Target, an Rrf2 family transcriptional regulator from Verrucomicrobiota: MRISQKLDYASRAMVHLARKHDGQSVVRADDIAESEAIPSSFLAQILHELKRTGLVTSRRGKTGGWKLASAPAETTLLSVVEALEPESLGQHFDTSGDSGAAVSKTWEEVRQISREILEKHTLESMATSAEPMFYI

Starting binder, a 118-residue nanobody: QVQLVESGGGLVQAGGSLRLSCAASRSDVDVDVFGWYRQAPGKQRELVADIKRSGRTYYADSVKGRFTIARDNAKNTAYLQMNSLKPEDTAVYYCNALVIEDDSILLWGQGTQVTVSS

The predicted pose of the binder on its target:
């Protein structure tokens, strides 16, 4: 599995939106870009792809912005990967040769474990664990 | 409908300069950000520079100090001044823009070829 820069930036943006999520408020793209160190035009591209796939919605106009389409607890990192780069988890290997079928079975197990890990991590879980806290 | 029209590409010798333009076809729309990307043969498209309505800019490390992005908000046009051009700057350059209307719309230009000969 290969994690692209686009997928990394998209995941940061989604977790940011999850941290700010209150069901009603939107977050400006400028604020996301600054907080998450994402180039503005690249973030614009990413947000539009996420909108097209139904993971985010936008509010129109100069006072508008972006928000999650669903609750943070209902959105997984797997959902983000499948929306933006489904090929990252769908690689197929040739089963030719005396050992091909056996080796391919191992790769399928790795792929399934990877999907299971990504499905366990919700935006909510990552939003709450991303904040370093030093208090009594 | 809003479209982006790119111009200013061409052939130039190394060390030379070119100025690219990217104009939105309507001046009455609100463009939040203009960006310039480039794609060399056999390579992935990469972000070169962008500029917000506020004038805030971003530059890729490979072009810092050589390229300057600017915008004219009255004309809804962005400019990329490319100085000290190198053969590795050879690519198709694409402009994009996030346009704010009833819905936000991400637009791409058709691309303009820049070729830098040694």
């Amino acid at each position: 599995m290969r994690i692209s820069q686009k997928l990394d930036y998209a995941s940061r943006a989604m977790v940011h939106l999850a941290r700010k999520h209150d069901g009603q408020s939107v977050v400006r793209a400028d604020d996301i870009a600054e907080s998450e160190a994402i180039p503005s035009s690249f973030l614009a591209q990413i947000l539009h792809e996420l909108k097209r796939t139904g993971l985010v919605t936008s509010r129109r106009g100069k006072t508008g912005g972006w928000k999650l389409a669903s609750a943070p607890a209902e959105t997984t990192l797997l959902s983000v990967v499948e929306a933006l780069e489904p090929e990252s988890l769908g690689q197929h290997f040739d089963t030719s040769g005396d050992s091909g079928a056996a080796v391919s079975k191992t790769w399928e197990e790795v792929r399934q474990i990877s999907r299971e890990i990504l499905e366990k991590h919700t935006l909510e879980s990552m939003a709450t664990s991303a904040e370093p806290m030093f208090y009594i | 409908q809003v479209q982006l029209v790119e111009s200013g590409g061409g052939l130039v010798q190394a060390g030379g300069s070119l100025r690219l333009s990217c104009a939105a076809s309507r001046s009455d729309v609100d463009v939040d950000v203009f960006g310039w990307y480039r794609q060399a043969p056999g390579k992935q498209r990469e972000l070169v520079a962008d500029i917000k309505r506020s004038g805030r800019t971003y530059y890729a490390d490979s072009v810092k100090g050589r390229f300057t992005i600017a915008r004219d908000n009255a004309k809804n046009t962005a400019y990329l001044q490319m100085n000290s051009l190198k053969p590795e700057d050879t690519a198709v350059y694409y402009c994009n823009a996030l346009v704010i209307e009833d819905d936000s719309i991400l637009l791409w230009g058709q691309g303009t070829q820049v070729t830098v000969s040694s």

The target site is mostly helical, including Asp30, Glu34 and a stretch from Ser40 to Lys51. Target Ser58 lies on a strand, and Arg28, Pro39, Arg60, Gly61 and Lys62 lie in loops. Numbering is sequential along each chain, not by an antibody scheme.

All structures and changes in binding here are computed, not measured in the lab. Each design is made from the parent sequence, meaning the best so far. At first that is the starting nanobody, which has no reliable modelled position on the target.

## Design 1

Relative to the parent sequence, is the CDR3 variant with Asp102Trp and Leu106Tyr a tighter or a looser binder?

Prediction: Looser. Large aromatic side chains replace an acid and a leucine. Neither sequence docks convincingly, so contacts cannot explain the decline.

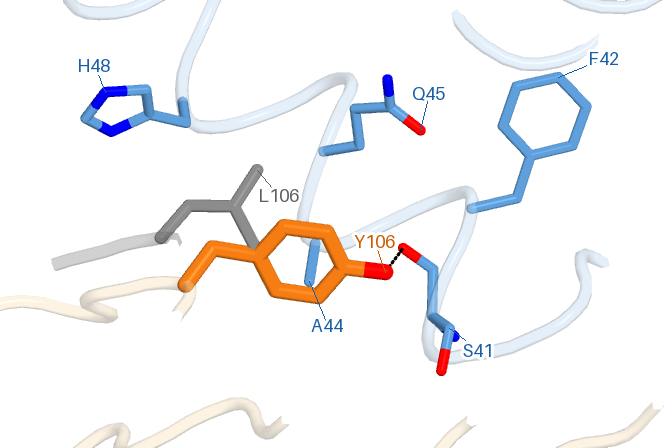
Leu106Tyr, with the old side chain in gray, the new one in orange, and target Ser41, Phe42, Ala44, Gln45 and His48 in blue. Only one of the repeated predictions is pictured each time, with dashes for its possible hydrogen bonds; only those that persist from model to model count as bonds in the text.

## Design 2

What do Asp30Glu, Val33Leu and Gly35Thr in CDR1, with Asp50Gln in CDR2, do to the binder's affinity?

Prediction: They lower it. Every side chain grows, and position 50 loses its charge. The binding geometry stays uncertain, and no single change can be blamed.

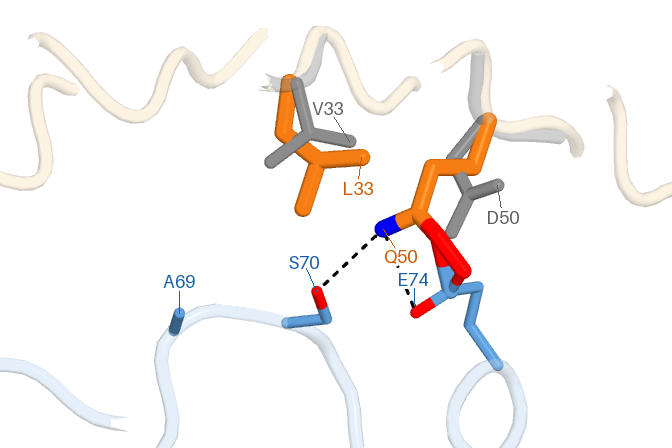
Asp50Gln and Val33Leu with target Ala69, Ser70 and Glu74, the old binder laid onto the new pose.

## Design 3

Would ordering Tyr58Phe in CDR2, with Ile100Arg, Ser104Lys and Leu106Asn in CDR3, give me a better binder?

Prediction: No, a worse one. CDR2 loses a hydroxyl while CDR3 becomes more positive and less hydrophobic. There is still no dependable interface to interpret.

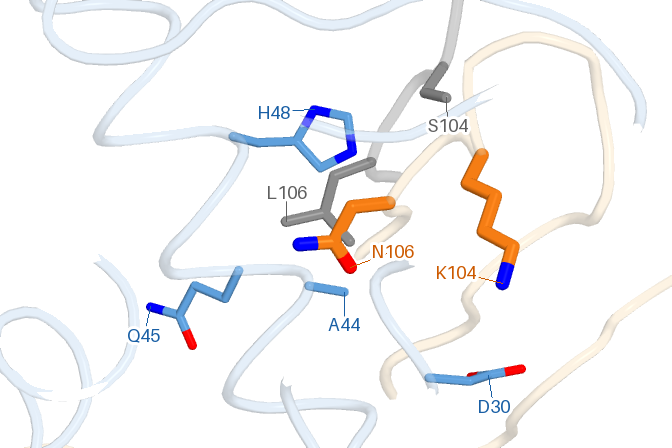
Leu106Asn and Ser104Lys with target Asp30, Ala44, Gln45 and His48.

## Design 4

Is binding tighter or looser with Asp32Ser, Asp50Glu, Tyr58Val and Ser104His?

Prediction: Looser. These changes span all three CDRs without settling the nanobody onto the target, so the cause is unclear.

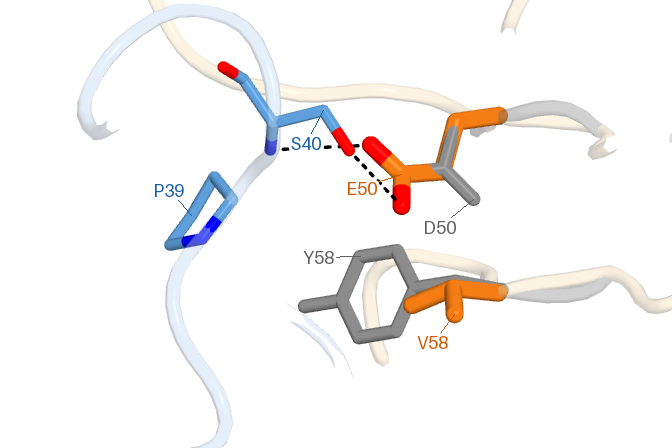
Asp50Glu and Tyr58Val with target Pro39 and Ser40, the old binder laid onto the new pose.

## Design 5

What does Ile100Leu alone do to affinity?

Prediction: It lowers it. This CDR3 side chain keeps its size and hydrophobicity but branches farther from the backbone. Placement remains too uncertain to show why that matters.

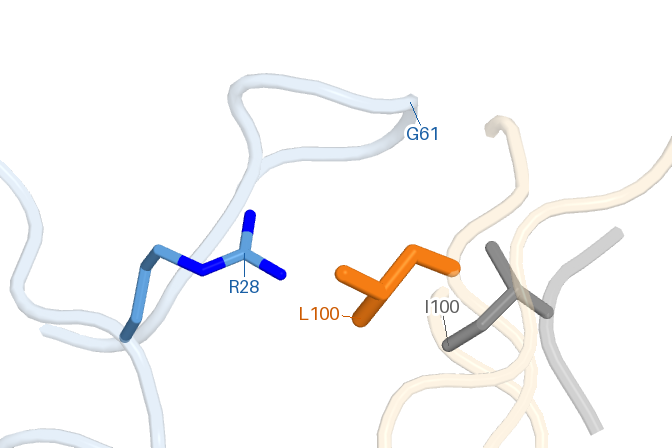
Ile100Leu with target Arg28 and Gly61.

## Design 6

Would ordering Leu98Asn together with Ile100Leu give me a better binder than I have now?

Prediction: Yes, a better one. The nanobody now takes a well-defined position, with CDR3 Asn98 against target Ala44 and Leu100 making no consistent contact.

Since Ile100Leu alone fares worse, the gain points to Leu98Asn, at least alongside Leu100. A smaller, polar side chain may fit more easily against the target helix. Both changes enter the parent sequence.

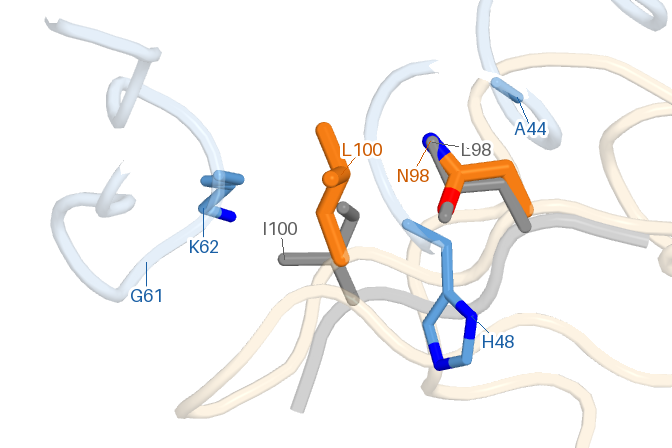
Leu98Asn and Ile100Leu with target Ala44, His48, Gly61 and Lys62.

## Design 7

Relative to the parent sequence, is the Asn96Pro variant a tighter or a looser binder?

Prediction: Far looser. Asn96, at the base of CDR3, hydrogen-bonds to target Ser41 in the parent sequence, whereas the variant cannot be placed reliably. Proline lacks the side-chain amide and restricts the backbone, and either effect could be responsible.

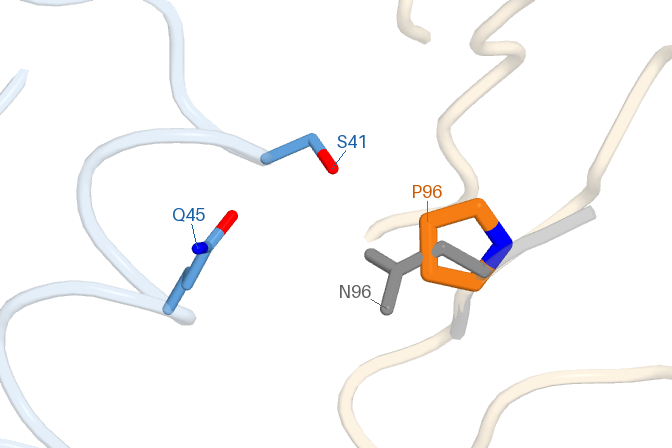
Asn96Pro with target Ser41 and Gln45.

## Design 8

What does Leu106Ile do to the binder's affinity?

Prediction: It raises it greatly. In CDR3, Leu106 rests against target Gln45 and His48. Isoleucine keeps both contacts and adds target Ala44. Meanwhile, CDR2 Arg56 gains a salt bridge to target Asp30 and a hydrogen bond to target Ser40.

Branching nearer the backbone may fit this helical face better and help seat the whole nanobody. Ile106 is carried forward.

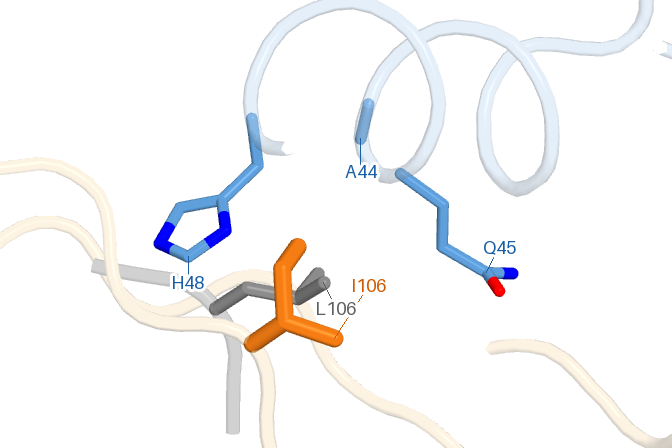
Leu106Ile with target Ala44, Gln45 and His48.

## Design 9

Would ordering Asp102Asn with Ile106His give me a better binder?

Prediction: No, a much worse one. In the parent sequence, Asp102 forms a salt bridge with target Arg60, and Ile106 covers target Ala44, Gln45 and His48. The variant has no clear docking position. Neutralizing the acid, putting a polar ring against the helix, or both may be the cause.

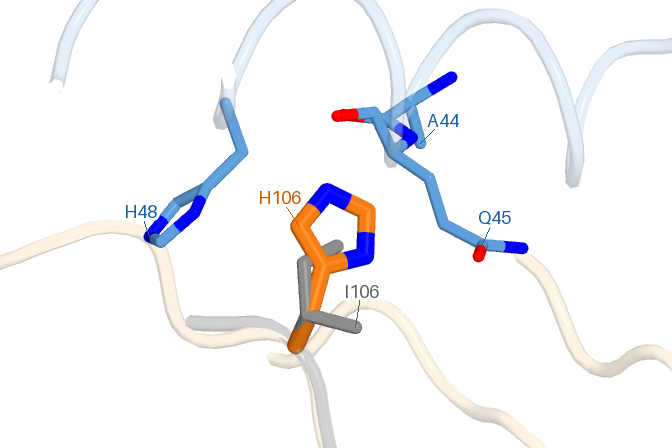
Ile106His with target Ala44, Gln45 and His48, the variant laid onto the earlier pose.

## Design 10

Is the variant with Val33Ile, Asp50Ser, Tyr58Leu and Ile106Val a tighter or a looser binder?

Prediction: Far looser. All four positions touch the target in the parent sequence. Binder Val33 lies against target Ser40 and Ser41, and binder Asp50 hydrogen-bonds to their backbone. Binder Tyr58 meets target Pro39, while Ile106 sits farther along the target helix. The variant loses its defined placement, and the effects cannot be separated.

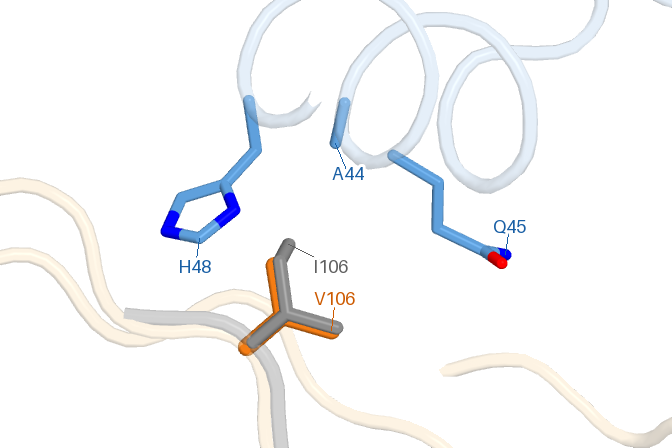
Ile106Val with target Ala44, Gln45 and His48, the variant laid onto the earlier pose.

## Design 11

What do Asp50Leu and Ile106Leu do to affinity?

Prediction: They lower it sharply. Position 106 reverts to the less favored leucine, and Leu50 cannot make aspartate's hydrogen bonds to the backbone of target Ser40 and Ser41. This sequence differs from design 6 only by Asp50Leu, yet no longer docks reliably, which suggests that those bonds anchor the binder.

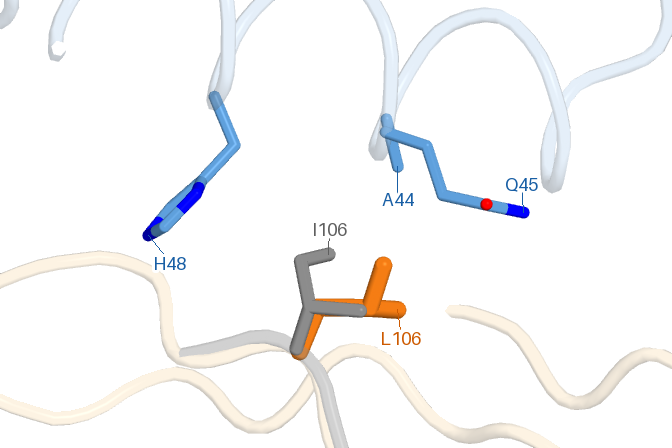
Ile106Leu with target Ala44, Gln45 and His48, the variant laid onto the earlier pose.

## Design 12

Would ordering Lys52Ser with Asn98Leu improve on the binder I have?

Prediction: No, it would be much worse. CDR2 Lys52 forms a salt bridge with target Asp30 and touches target Ser40, while serine offers only a hydrogen bond to that aspartate. Leu98 still meets target Ala44, but binder Ile106 no longer does. Binder Arg56 loses its bridge to target Asp30, and binder Trp108 leaves target Gln45.

New contacts from binder Leu47, Ser54 and Arg56 to target Phe42, Asp30 and Glu34, respectively, do not compensate. A poorer fit for Leu98 would agree with design 6, though Lys52Ser may also contribute.

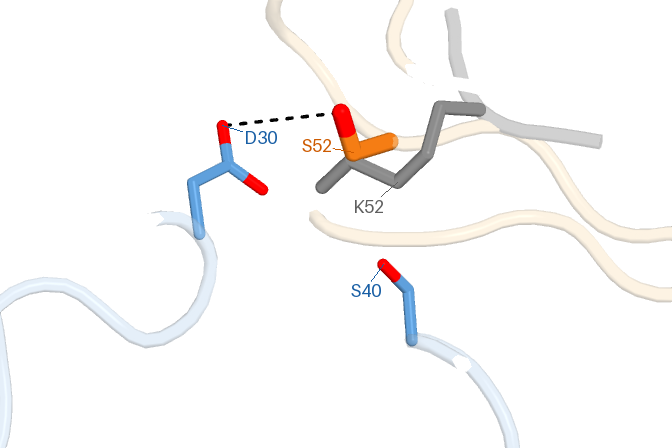
Lys52Ser with target Asp30 and Ser40.

## Design 13

Relative to the parent sequence, is binding tighter or looser with Asp50Leu and Asp102Tyr?

Prediction: Far looser. The changes remove the acids that engage target Ser40, Ser41 and Arg60, and no trustworthy pose remains. Design 11 makes Asp50Leu a likely cause, but the tyrosine's share is unknown.

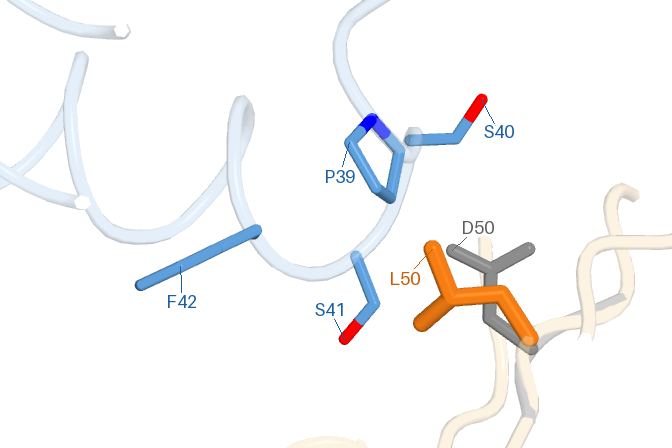
Asp50Leu with target Pro39, Ser40, Ser41 and Phe42, the variant laid onto the earlier pose.

## Design 14

What does Asp102Ser do to affinity?

Prediction: Nothing meaningful; computed affinity holds steady. Serine only grazes target Arg60, where aspartate makes close contact and a salt bridge. The bridge from binder Arg56 to target Asp30 also disappears.

These charge pairs seem to add little, perhaps because water competes for them. That also casts suspicion on Ile106His in design 9. The parent sequence keeps Asp102.

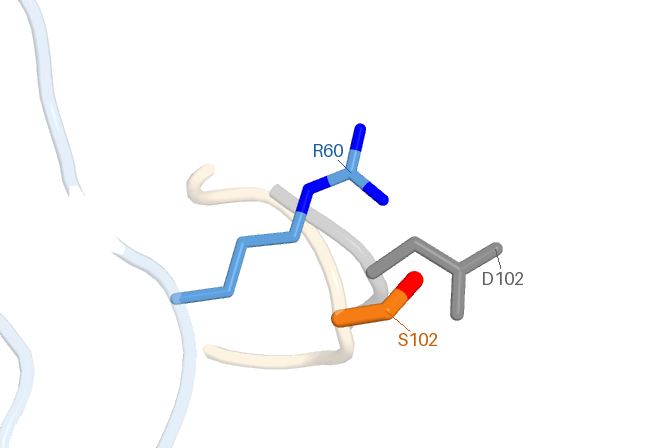
Asp102Ser with target Arg60.

## Design 15

Would ordering Asp50Ser, Arg56Asp, Tyr58Lys and Asp103Glu give me a better binder?

Prediction: No, a much worse one. CDR2 loses the acid that holds the target backbone and the ring against target Pro39. Position 56 turns negative and might repel target Asp30. In CDR3, the acid paired with target Lys51 grows longer. Any of these could explain why the variant has no settled placement.

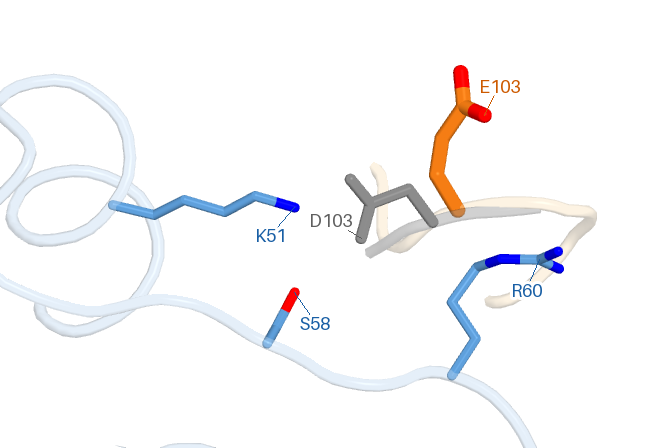
Asp103Glu with target Lys51, Ser58 and Arg60, the variant laid onto the earlier pose.

## Design 16

Is the nanobody with Asp30Asn, Val31Ile, Lys52Ala and Ile105Lys a tighter or a looser binder?

Prediction: Tighter. Binder positions 30, 31 and 105 have no consistent target contact in the parent sequence. Now CDR1 Asn30 rests on target Lys62 and CDR3 Lys105 brushes target His48, while Ile31 still has no steady partner. Ala52 gives up lysine's salt bridge and only skims target Asp30 and Ser40.

Binder Ser54 gains a hydrogen bond to target Asp30, and binder Asp50 settles against target Ser40. On the other hand, binder Asn98 and Trp108 lose contact with target Ala44 and Gln45, and binder Arg53 approaches the similarly charged target Lys62. A smaller residue at 52 may let CDR2 sit closer, but design 12 also shrinks it and fares poorly, so no single change earns the credit. All four are kept.

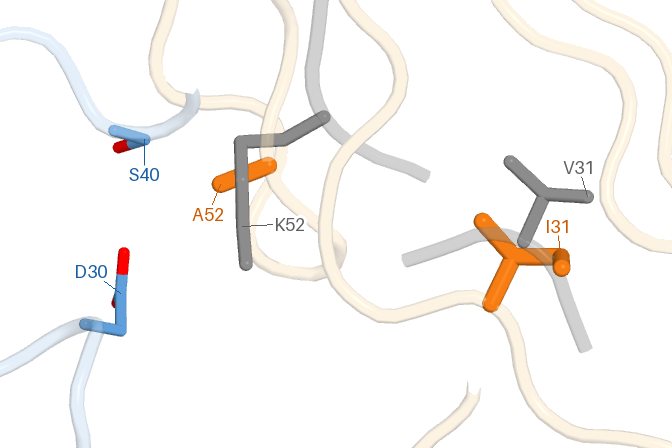
Lys52Ala and Val31Ile with target Asp30 and Ser40.

## What the target wants

Design 16 is the best overall and is predicted to bind far better than the start. It carries Asp30Asn, Val31Ile, Lys52Ala, Leu98Asn, Ile100Leu, Ile105Lys and Leu106Ile.

Final sequence: QVQLVESGGGLVQAGGSLRLSCAASRSDVNIDVFGWYRQAPGKQRELVADIARSGRTYYADSVKGRFTIARDNAKNTAYLQMNSLKPEDTAVYYCNANVLEDDSKILWGQGTQVTVSS

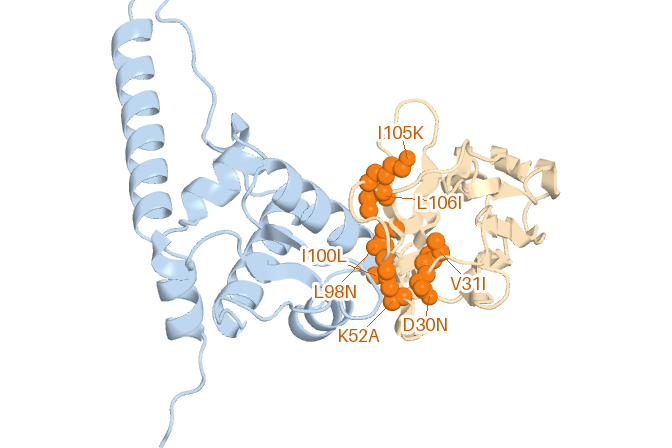
The final complex, with the target in pale blue, the binder in pale orange and side chains that differ from the start as orange spheres.

The predictions favor a close fit along target Pro39 to His48. The clearest preferences in the binder are isoleucine at 106 against target Ala44, Gln45 and His48, aspartate at 50 bonding to the backbone of target Ser40 and Ser41, and asparagine at 96 bonding to target Ser41. Asparagine is also favored over leucine at 98, although its direct contact does not persist.

Around this core, binder Val33, Leu47 and Tyr58 supply hydrophobic contact, and framework Tyr37 hydrogen-bonds to target Ser41 and Gln45. On one flank, binder Ser54 and Arg56 offer hydrogen bonds and positive charge to the target's acidic Asp30 and Glu34 patch. On the other, binder Asp103 pairs with target Lys51, and the Leu100 backbone bonds to target Gly61. The individual value of these contacts is less certain.

The predictions tolerate losing the salt bridge at binder position 102 and, alongside other changes, the one at 52. They argue against proline at 96, leucine at 50, and giving up Ile106, even for a residue as similar as leucine.